Engineer: The target is a bacterial methylated-DNA-[protein]-cysteine S-methyltransferase DNA binding domain-containing protein: MLSFKERVYTIVSSIPRGEILTYKQVARLAGGPRAYRAVGNILHRHTVATLPCHRVIRSDGSIGGYQWGKQKKKRLLLKEGVKV

The starting nanobody, numbered sequentially along its chain, is: AVQLQASGGGFVQPGGSLRLSCAASGFTVDDYRMGWFRQAPGKEREFVSAIAKFDDITYYADSVKGRFTISRDNSKNTVYLQMNSLRAEDTATYYCAAGESPFISRNGNSEFDYWGQGTQVTVSS

Predicted structure:
């Protein structure tokens, strides 16, 4: 049985380059539709180097936080063709 | 069966407004990403606007941003495209589409699985 945290990792790993999800979408897909703050905390604290957590943004379209800083997140998204 | 019916097209003068409707049957519009595309004669179909599933974040082609607004009414199982400040270059057949993917692509390259018949919009003085 996958935990909520493991389901979040699975969903975020599935986001293709050039595409994004919102924290609210990730929470809904992971089975906790109101747990979008928990999704943010999980992604902020993760230790999986290849996890594309930069591809998760806020519902208002703003980029939100990132484990290695908002500037790096913005640069990664721009490299992938995502305007922020 | 999944069906999408676009309507509300017509003739309008430059600067005018129209509201397109996309009535869905066989699925709930909140469970799908919904989008509008358009195609002028002799041109390739182009992305106009989309609204994500499970979240109401919207996105637009640069050519329509600030003039067009996509919205979803779950009670009527319908998606709308409000088109303001219309220009001659907006003349096209408009198609609504539905996709199963939750992913958001700001460049309009997202895949859509179901397509409705088009409605004609003609902007002419």
């Amino acid at each position: 049985m996958l935990s909520f945290k493991e389901r979040v990792y699975t969903i975020v790993s599935s986001i293709p380059r050039g595409e994004i999800l919102t924290y609210k979408q990730v929470a809904r897909l992971a089975g906790g539709p109101r747990a979008y703050r928990a999704v943010g905390n999980i992604l902020h604290r993760h230790t999986v180097a290849t996890l594309p957590c930069h591809r998760v943004i806020r519902s208002d379209g703003s980029i939100g936080g990132y484990q290695w800083g908002k500037q790096k997140k913005k640069r990664l998204l721009l490299k992938e063709g995502v305007k922020v | 069966a999944v069906q999408l019916q676009a309507s509300g097209g017509g003739f309008v003068q430059p600067g005018g407004s129209l509201r397109l409707s996309c009535a869905a049957s066989g699925f709930t519009v909140d469970d799908y990403r919904m989008g509008w595309f358009r195609q002028a004669p002799g041109k390739e179909r182009e992305f106009v606007s989309a609204i994500a599933k499970f979240d109401d974040i919207t996105y637009y082609a640069d050519s329509v941003k600030g003039r067009f607004t996509i919205s979803r009414d779950n009670s009527k199982n319908t998606v709308y495209l409000q088109m303001n400040s219309l220009r001659a270059e907006d003349t096209a057949t408009y198609y609504c589409a539905a996709g199963e993917s939750p992913f958001i692509s700001r460049n309009g390259n997202s895949e859509f699985d179901y397509w409705g018949q088009g409605t004609q919009v003609t902007v002419s003085s």

Analyst: All structures and binding effects here are computed predictions, not measurements.

Engineer: Evaluate F103V with S110K, in the binder's CDR3: better binder, worse binder, or equivalent?

Analyst: A worse binder, as predicted. F103 lies against target S14, I15, P16, E19 and L21, while valine reaches only E19 and L21. K110 loses serine's faint contact with target E19. Poorer coverage of that partly hydrophobic patch is a plausible cause, though neither edit is isolated.

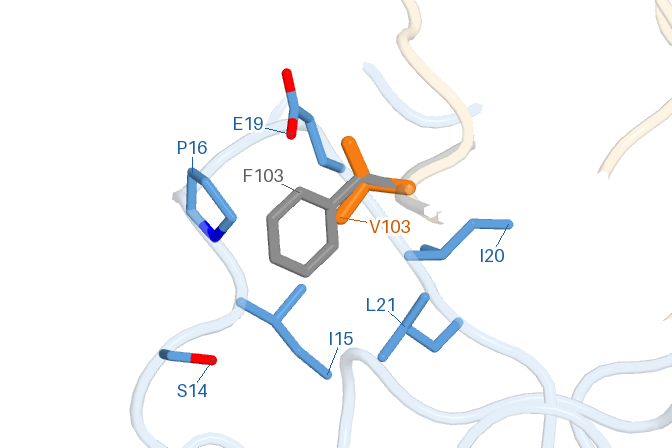
F103V beside target S14, I15, P16, E19 and L21, with the old side chain gray, the new orange and the target blue. The close-ups each come from a single predicted structure, whose polar contacts are dashed; only those that persist from model to model count as bonds in the text.

Engineer: Summarise the binding consequence of D55L in CDR2 with F103M.

Analyst: Greatly reduced predicted binding. D55 hydrogen-bonds to target T22 and S59, which leucine's side chain cannot do. The mutant has no reliable placement, so its new contacts are unknown.

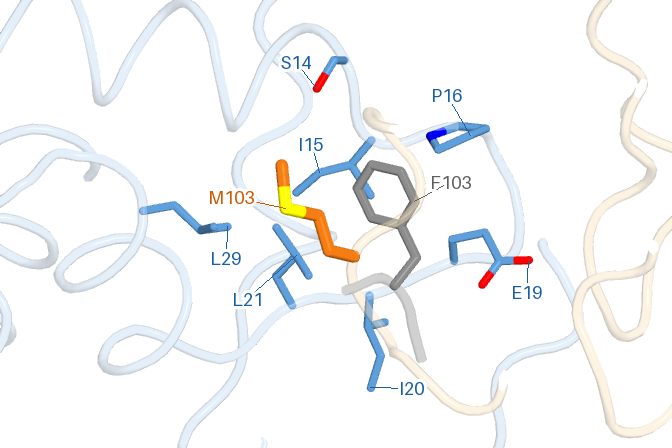
F103M beside target I15, P16 and L21.

Engineer: Would F54I with D55L bind better or worse than the parent sequence?

Analyst: Far worse, by prediction. Binder F54 normally rests on target R28 and L29. Removing both its ring and the neighbouring carboxylate may unseat CDR2, but no dependable pose shows how.

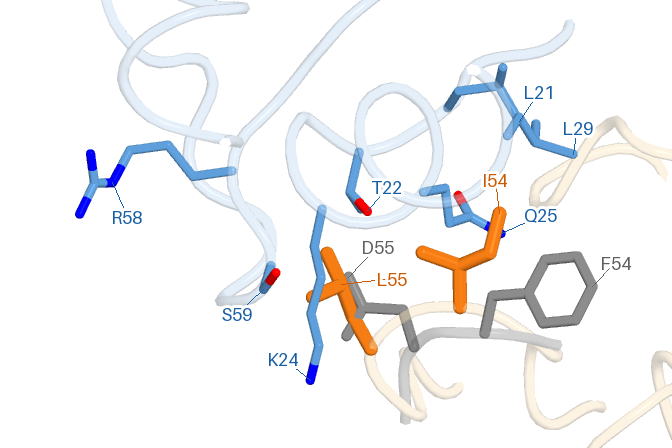
F54I and D55L overlaid on the parent's pose, near target T22, Q25, L29 and S59.

Engineer: Is K53T with I104Y an improvement over the parent sequence?

Analyst: No, a large predicted step backward. Binder K53 and I104 make backbone hydrogen bonds to target Q25 and I20 respectively. New side chains could disturb that geometry, although the mutant's position is too uncertain to tell.

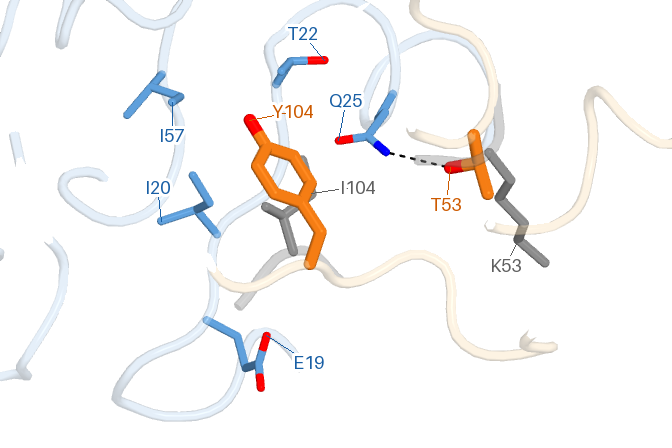
K53T and I104Y near target I20, T22 and Q25.

Engineer: N109D with F112Y, in CDR3: good idea or bad idea for binding?

Analyst: Neither, really. Predicted binding holds steady. Neither position touches the target consistently, before or after. Elsewhere, binder D30 gains a salt bridge to target R28, S105 bonds to target G18, and I104 trades target I20 for E19, while F103 leaves target S14. These shifts may cancel out, and the parent sequence stays.

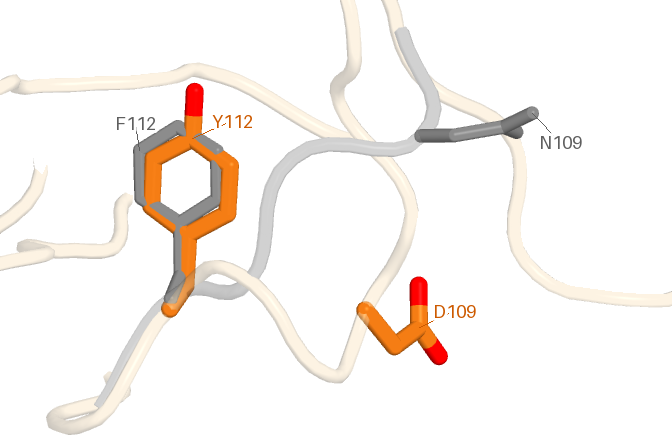
N109D and F112Y, with the old binder overlaid on the new pose and no target residue close enough to draw.

Engineer: Evaluate F54Y with F103Y: better, worse, or equivalent?

Analyst: Equivalent in the predictions, so neither is kept. Y54 still rests on target R28 and L29. Y103 retains most of its packing and hydrogen-bonds to the backbone of target S14. Both sites appear to tolerate a hydroxyl on the ring.

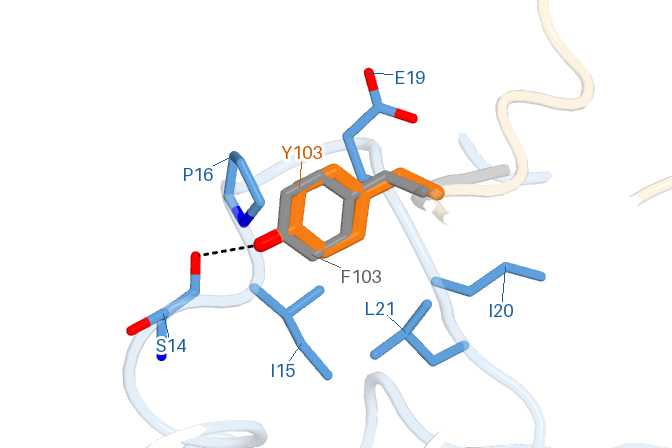
F103Y beside target S14, P16 and L21.

Engineer: What is the binding consequence of D55Y with I104M?

Analyst: Sharply reduced binding is expected. Tyrosine puts a bulky ring where aspartate bonds to target T22 and S59, and flexible methionine replaces the branched side chain against target I20. Either could spoil the fit, but no trustworthy pose emerges.

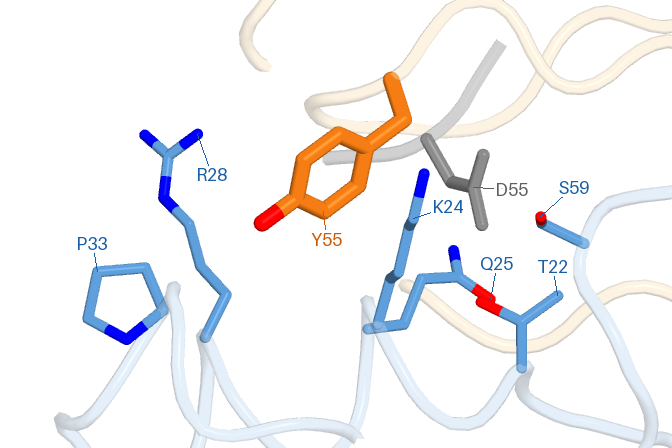
D55Y near target T22, K24, Q25 and S59.

Engineer: Would F103H with I104Y bind better or worse than the parent sequence?

Analyst: Much worse, as modelled. The more polar H103 loses target S14. Y104 still touches target I20 but lacks the backbone-to-backbone hydrogen bond, and binder S105 slips off target E19. That suggests CDR3 sits less snugly.

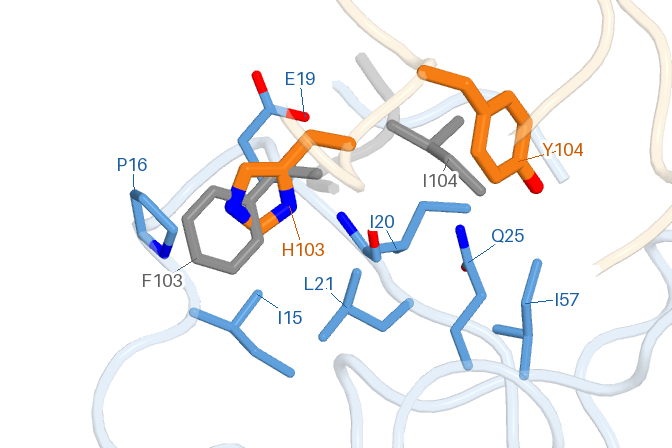
F103H and I104Y beside target P16, E19, I20 and L21.

Engineer: Is F54P with F103V an improvement?

Analyst: No, it's predicted to be a long step backward. The mutant cannot be placed with confidence. Both rings that cover the target around L21 and L29 are gone, and proline may also distort CDR2.

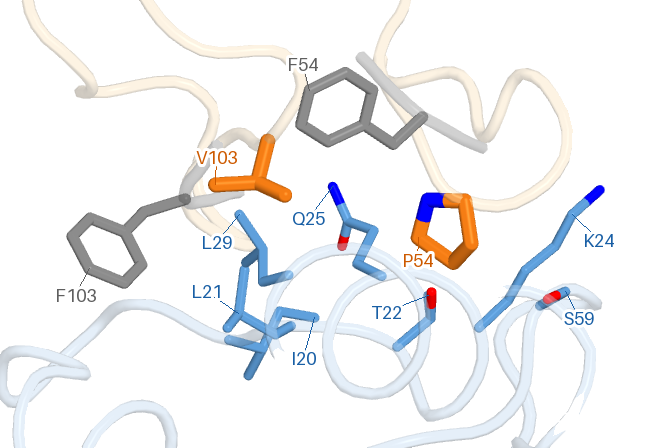
F54P and F103V overlaid on the parent's pose, near target L21, Q25 and L29.

Engineer: K53N with S110A: good idea or bad?

Analyst: Bad idea; computed binding drops steeply. N53 keeps the backbone bond to target Q25 and adds another hydrogen bond to it. A110 no longer grazes target E19, and binder D55 stops packing against Q25. These small changes don't explain so large a drop.

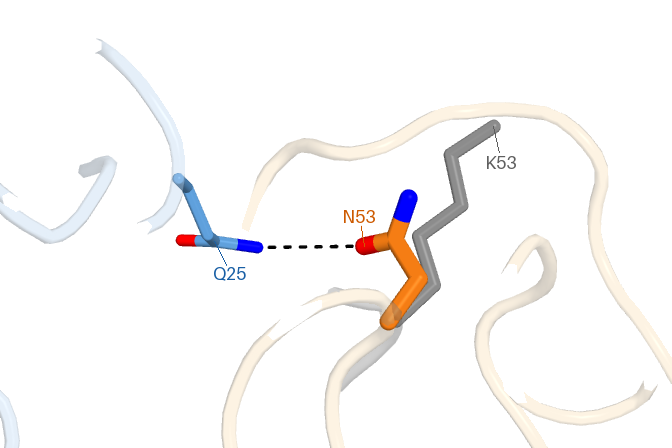
K53N beside target Q25.

Engineer: Evaluate D55E with F103I: better, worse, or equivalent?

Analyst: A far worse binder by prediction. Glutamate keeps aspartate's charge, but its extra length may misalign the bonds to target T22 and S59. Isoleucine stays hydrophobic but lacks the broad ring that covers target I15, P16 and L21. The pose is too doubtful to confirm either explanation.

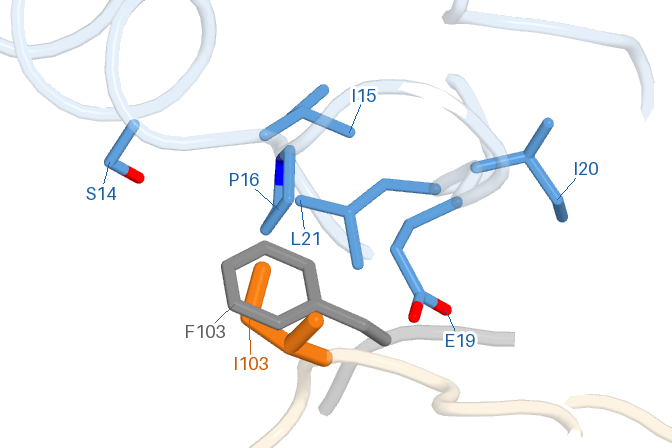
F103I beside target I15, P16, E19 and L21.

Engineer: Summarise the binding consequence of R106L with E111K, in CDR3.

Analyst: Enhanced predicted binding, making this the new parent sequence. R106 hydrogen-bonds to the backbone of target K83, whereas leucine settles against target I20. Hydrophobic packing may be worth more here. Position 111 makes no lasting contact either way, but its charge reversal could contribute.

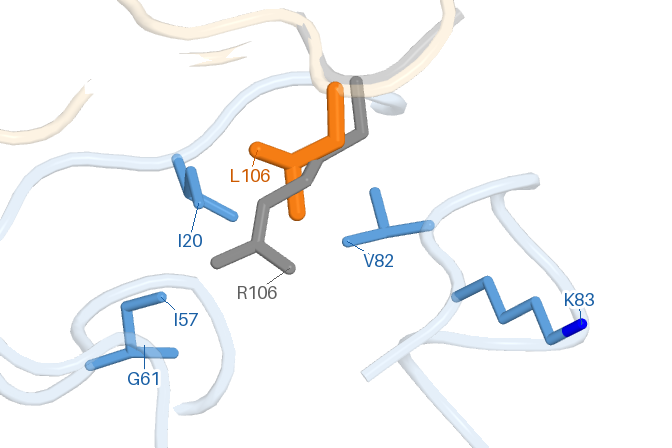
R106L near target I20, V82 and K83.

Engineer: Would the mutant with binder edits I57V and S105H bind better or worse than this parent sequence?

Analyst: Better, as modelled, so both carry forward. In CDR2, position 57 shifts its contact from target T22 to S59. In CDR3, serine only brushes target G18 and E19, while histidine packs against E19. Its larger polar ring may suit that acidic neighbour, though the edits' effects cannot be separated.

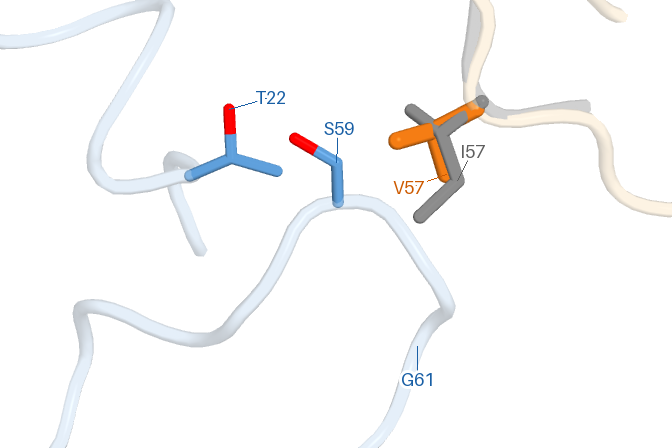
Binder I57V beside target T22, S59 and G61.

Engineer: Is E100K with K111G, in CDR3, an improvement?

Analyst: No, a step backward, according to the predictions. Neither position holds a target contact before or after. Binder D31 loses a salt bridge to target R28, while D62 gains one to target K83. The effect is probably indirect, perhaps through charge or loop flexibility.

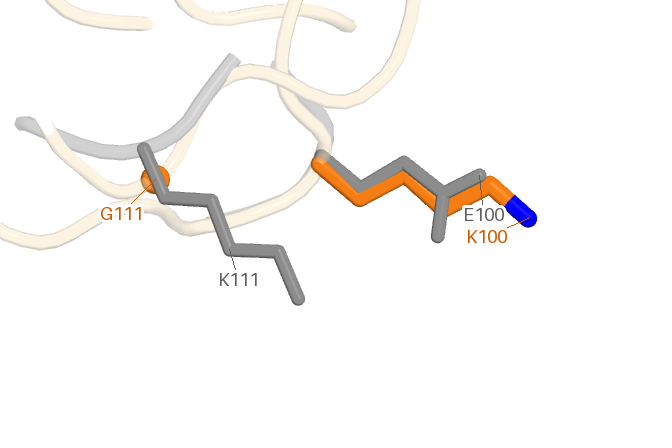
E100K and K111G, with no target residue close enough to draw.

Engineer: A52G with V57I, in CDR2: good idea or bad?

Analyst: Neither, really. Modelled binding holds steady, so the parent sequence stays. Isoleucine reaches both target T22 and S59, but glycine gives up a light touch on target Q25, and binder L106 leaves target I20. Gains and losses may balance.

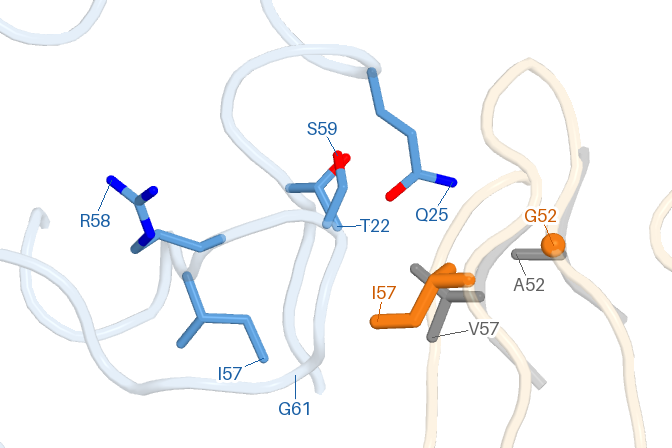
A52G and V57I near target T22, Q25 and S59.

Engineer: Evaluate D55S with H105E: better, worse, or equivalent?

Analyst: It's expected to be a much worse binder. S55 merely touches target Q25, without aspartate's hydrogen bonds to T22 and S59. E105 still meets target E19, putting like charges together, and binder L106 loses target I20. Either edit could hurt.

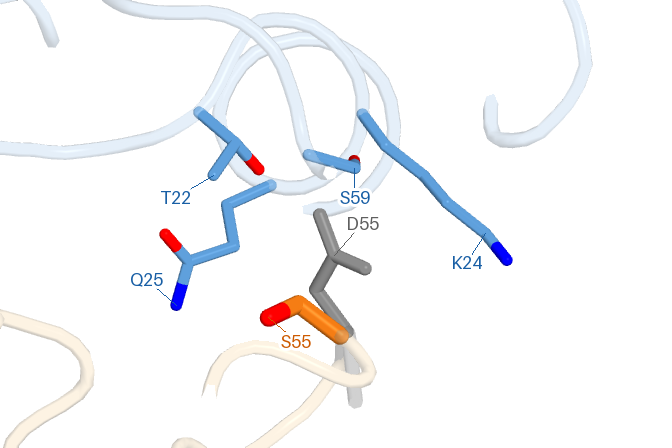
D55S beside target T22, K24, Q25 and S59.

Engineer: What is the binding consequence of V57F with N107S?

Analyst: Enhanced binding is predicted, and both edits are kept. Valine touches only target S59, while phenylalanine spans target T22, I57, S59 and G61. S107 gives up asparagine's bond to the backbone of target G81. Binder D30 gains a salt bridge to target R28, and D55 eases off target Q25. The ring's broader packing plausibly outweighs the losses, though it isn't tried alone.

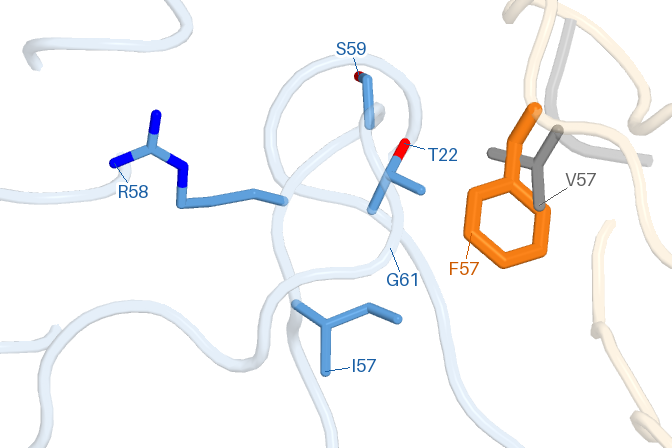
V57F beside target T22, I57, S59 and G61.

Engineer: Which design is best overall?

Analyst: That mutant, predicted to bind far better than the start, with a confidently modelled interface. It carries I57F, S105H, R106L, N107S and E111K: AVQLQASGGGFVQPGGSLRLSCAASGFTVDDYRMGWFRQAPGKEREFVSAIAKFDDFTYYADSVKGRFTISRDNSKNTVYLQMNSLRAEDTATYYCAAGESPFIHLSGNSKFDYWGQGTQVTVSS

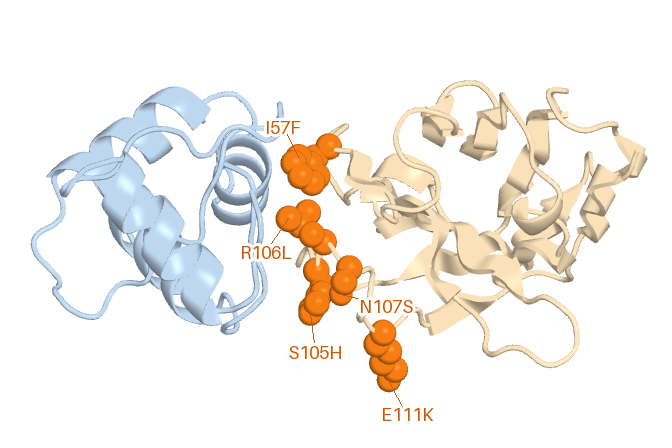
The final complex, with the target pale blue, the binder pale orange and side chains that differ from the start as orange spheres.

Engineer: What does this target want from a binder?

Analyst: The predictions favor CDR2 and CDR3 sharing the interface. In CDR2, keep K53, phenylalanine or tyrosine at 54 against target R28 and L29, aspartate at 55 for target T22 and S59, and phenylalanine at 57. In CDR3, keep P102 against target L21 and L29, phenylalanine or tyrosine at 103, I104 and L106 against target I20, and H105 beside target E19. In CDR1, acidic D30 and D31 pair with target R28.

They disfavor replacing binder K53, D55 or I104, or losing the six-membered rings at 54 and 103. Because every mutant pairs two edits, these preferences for individual positions remain inferences.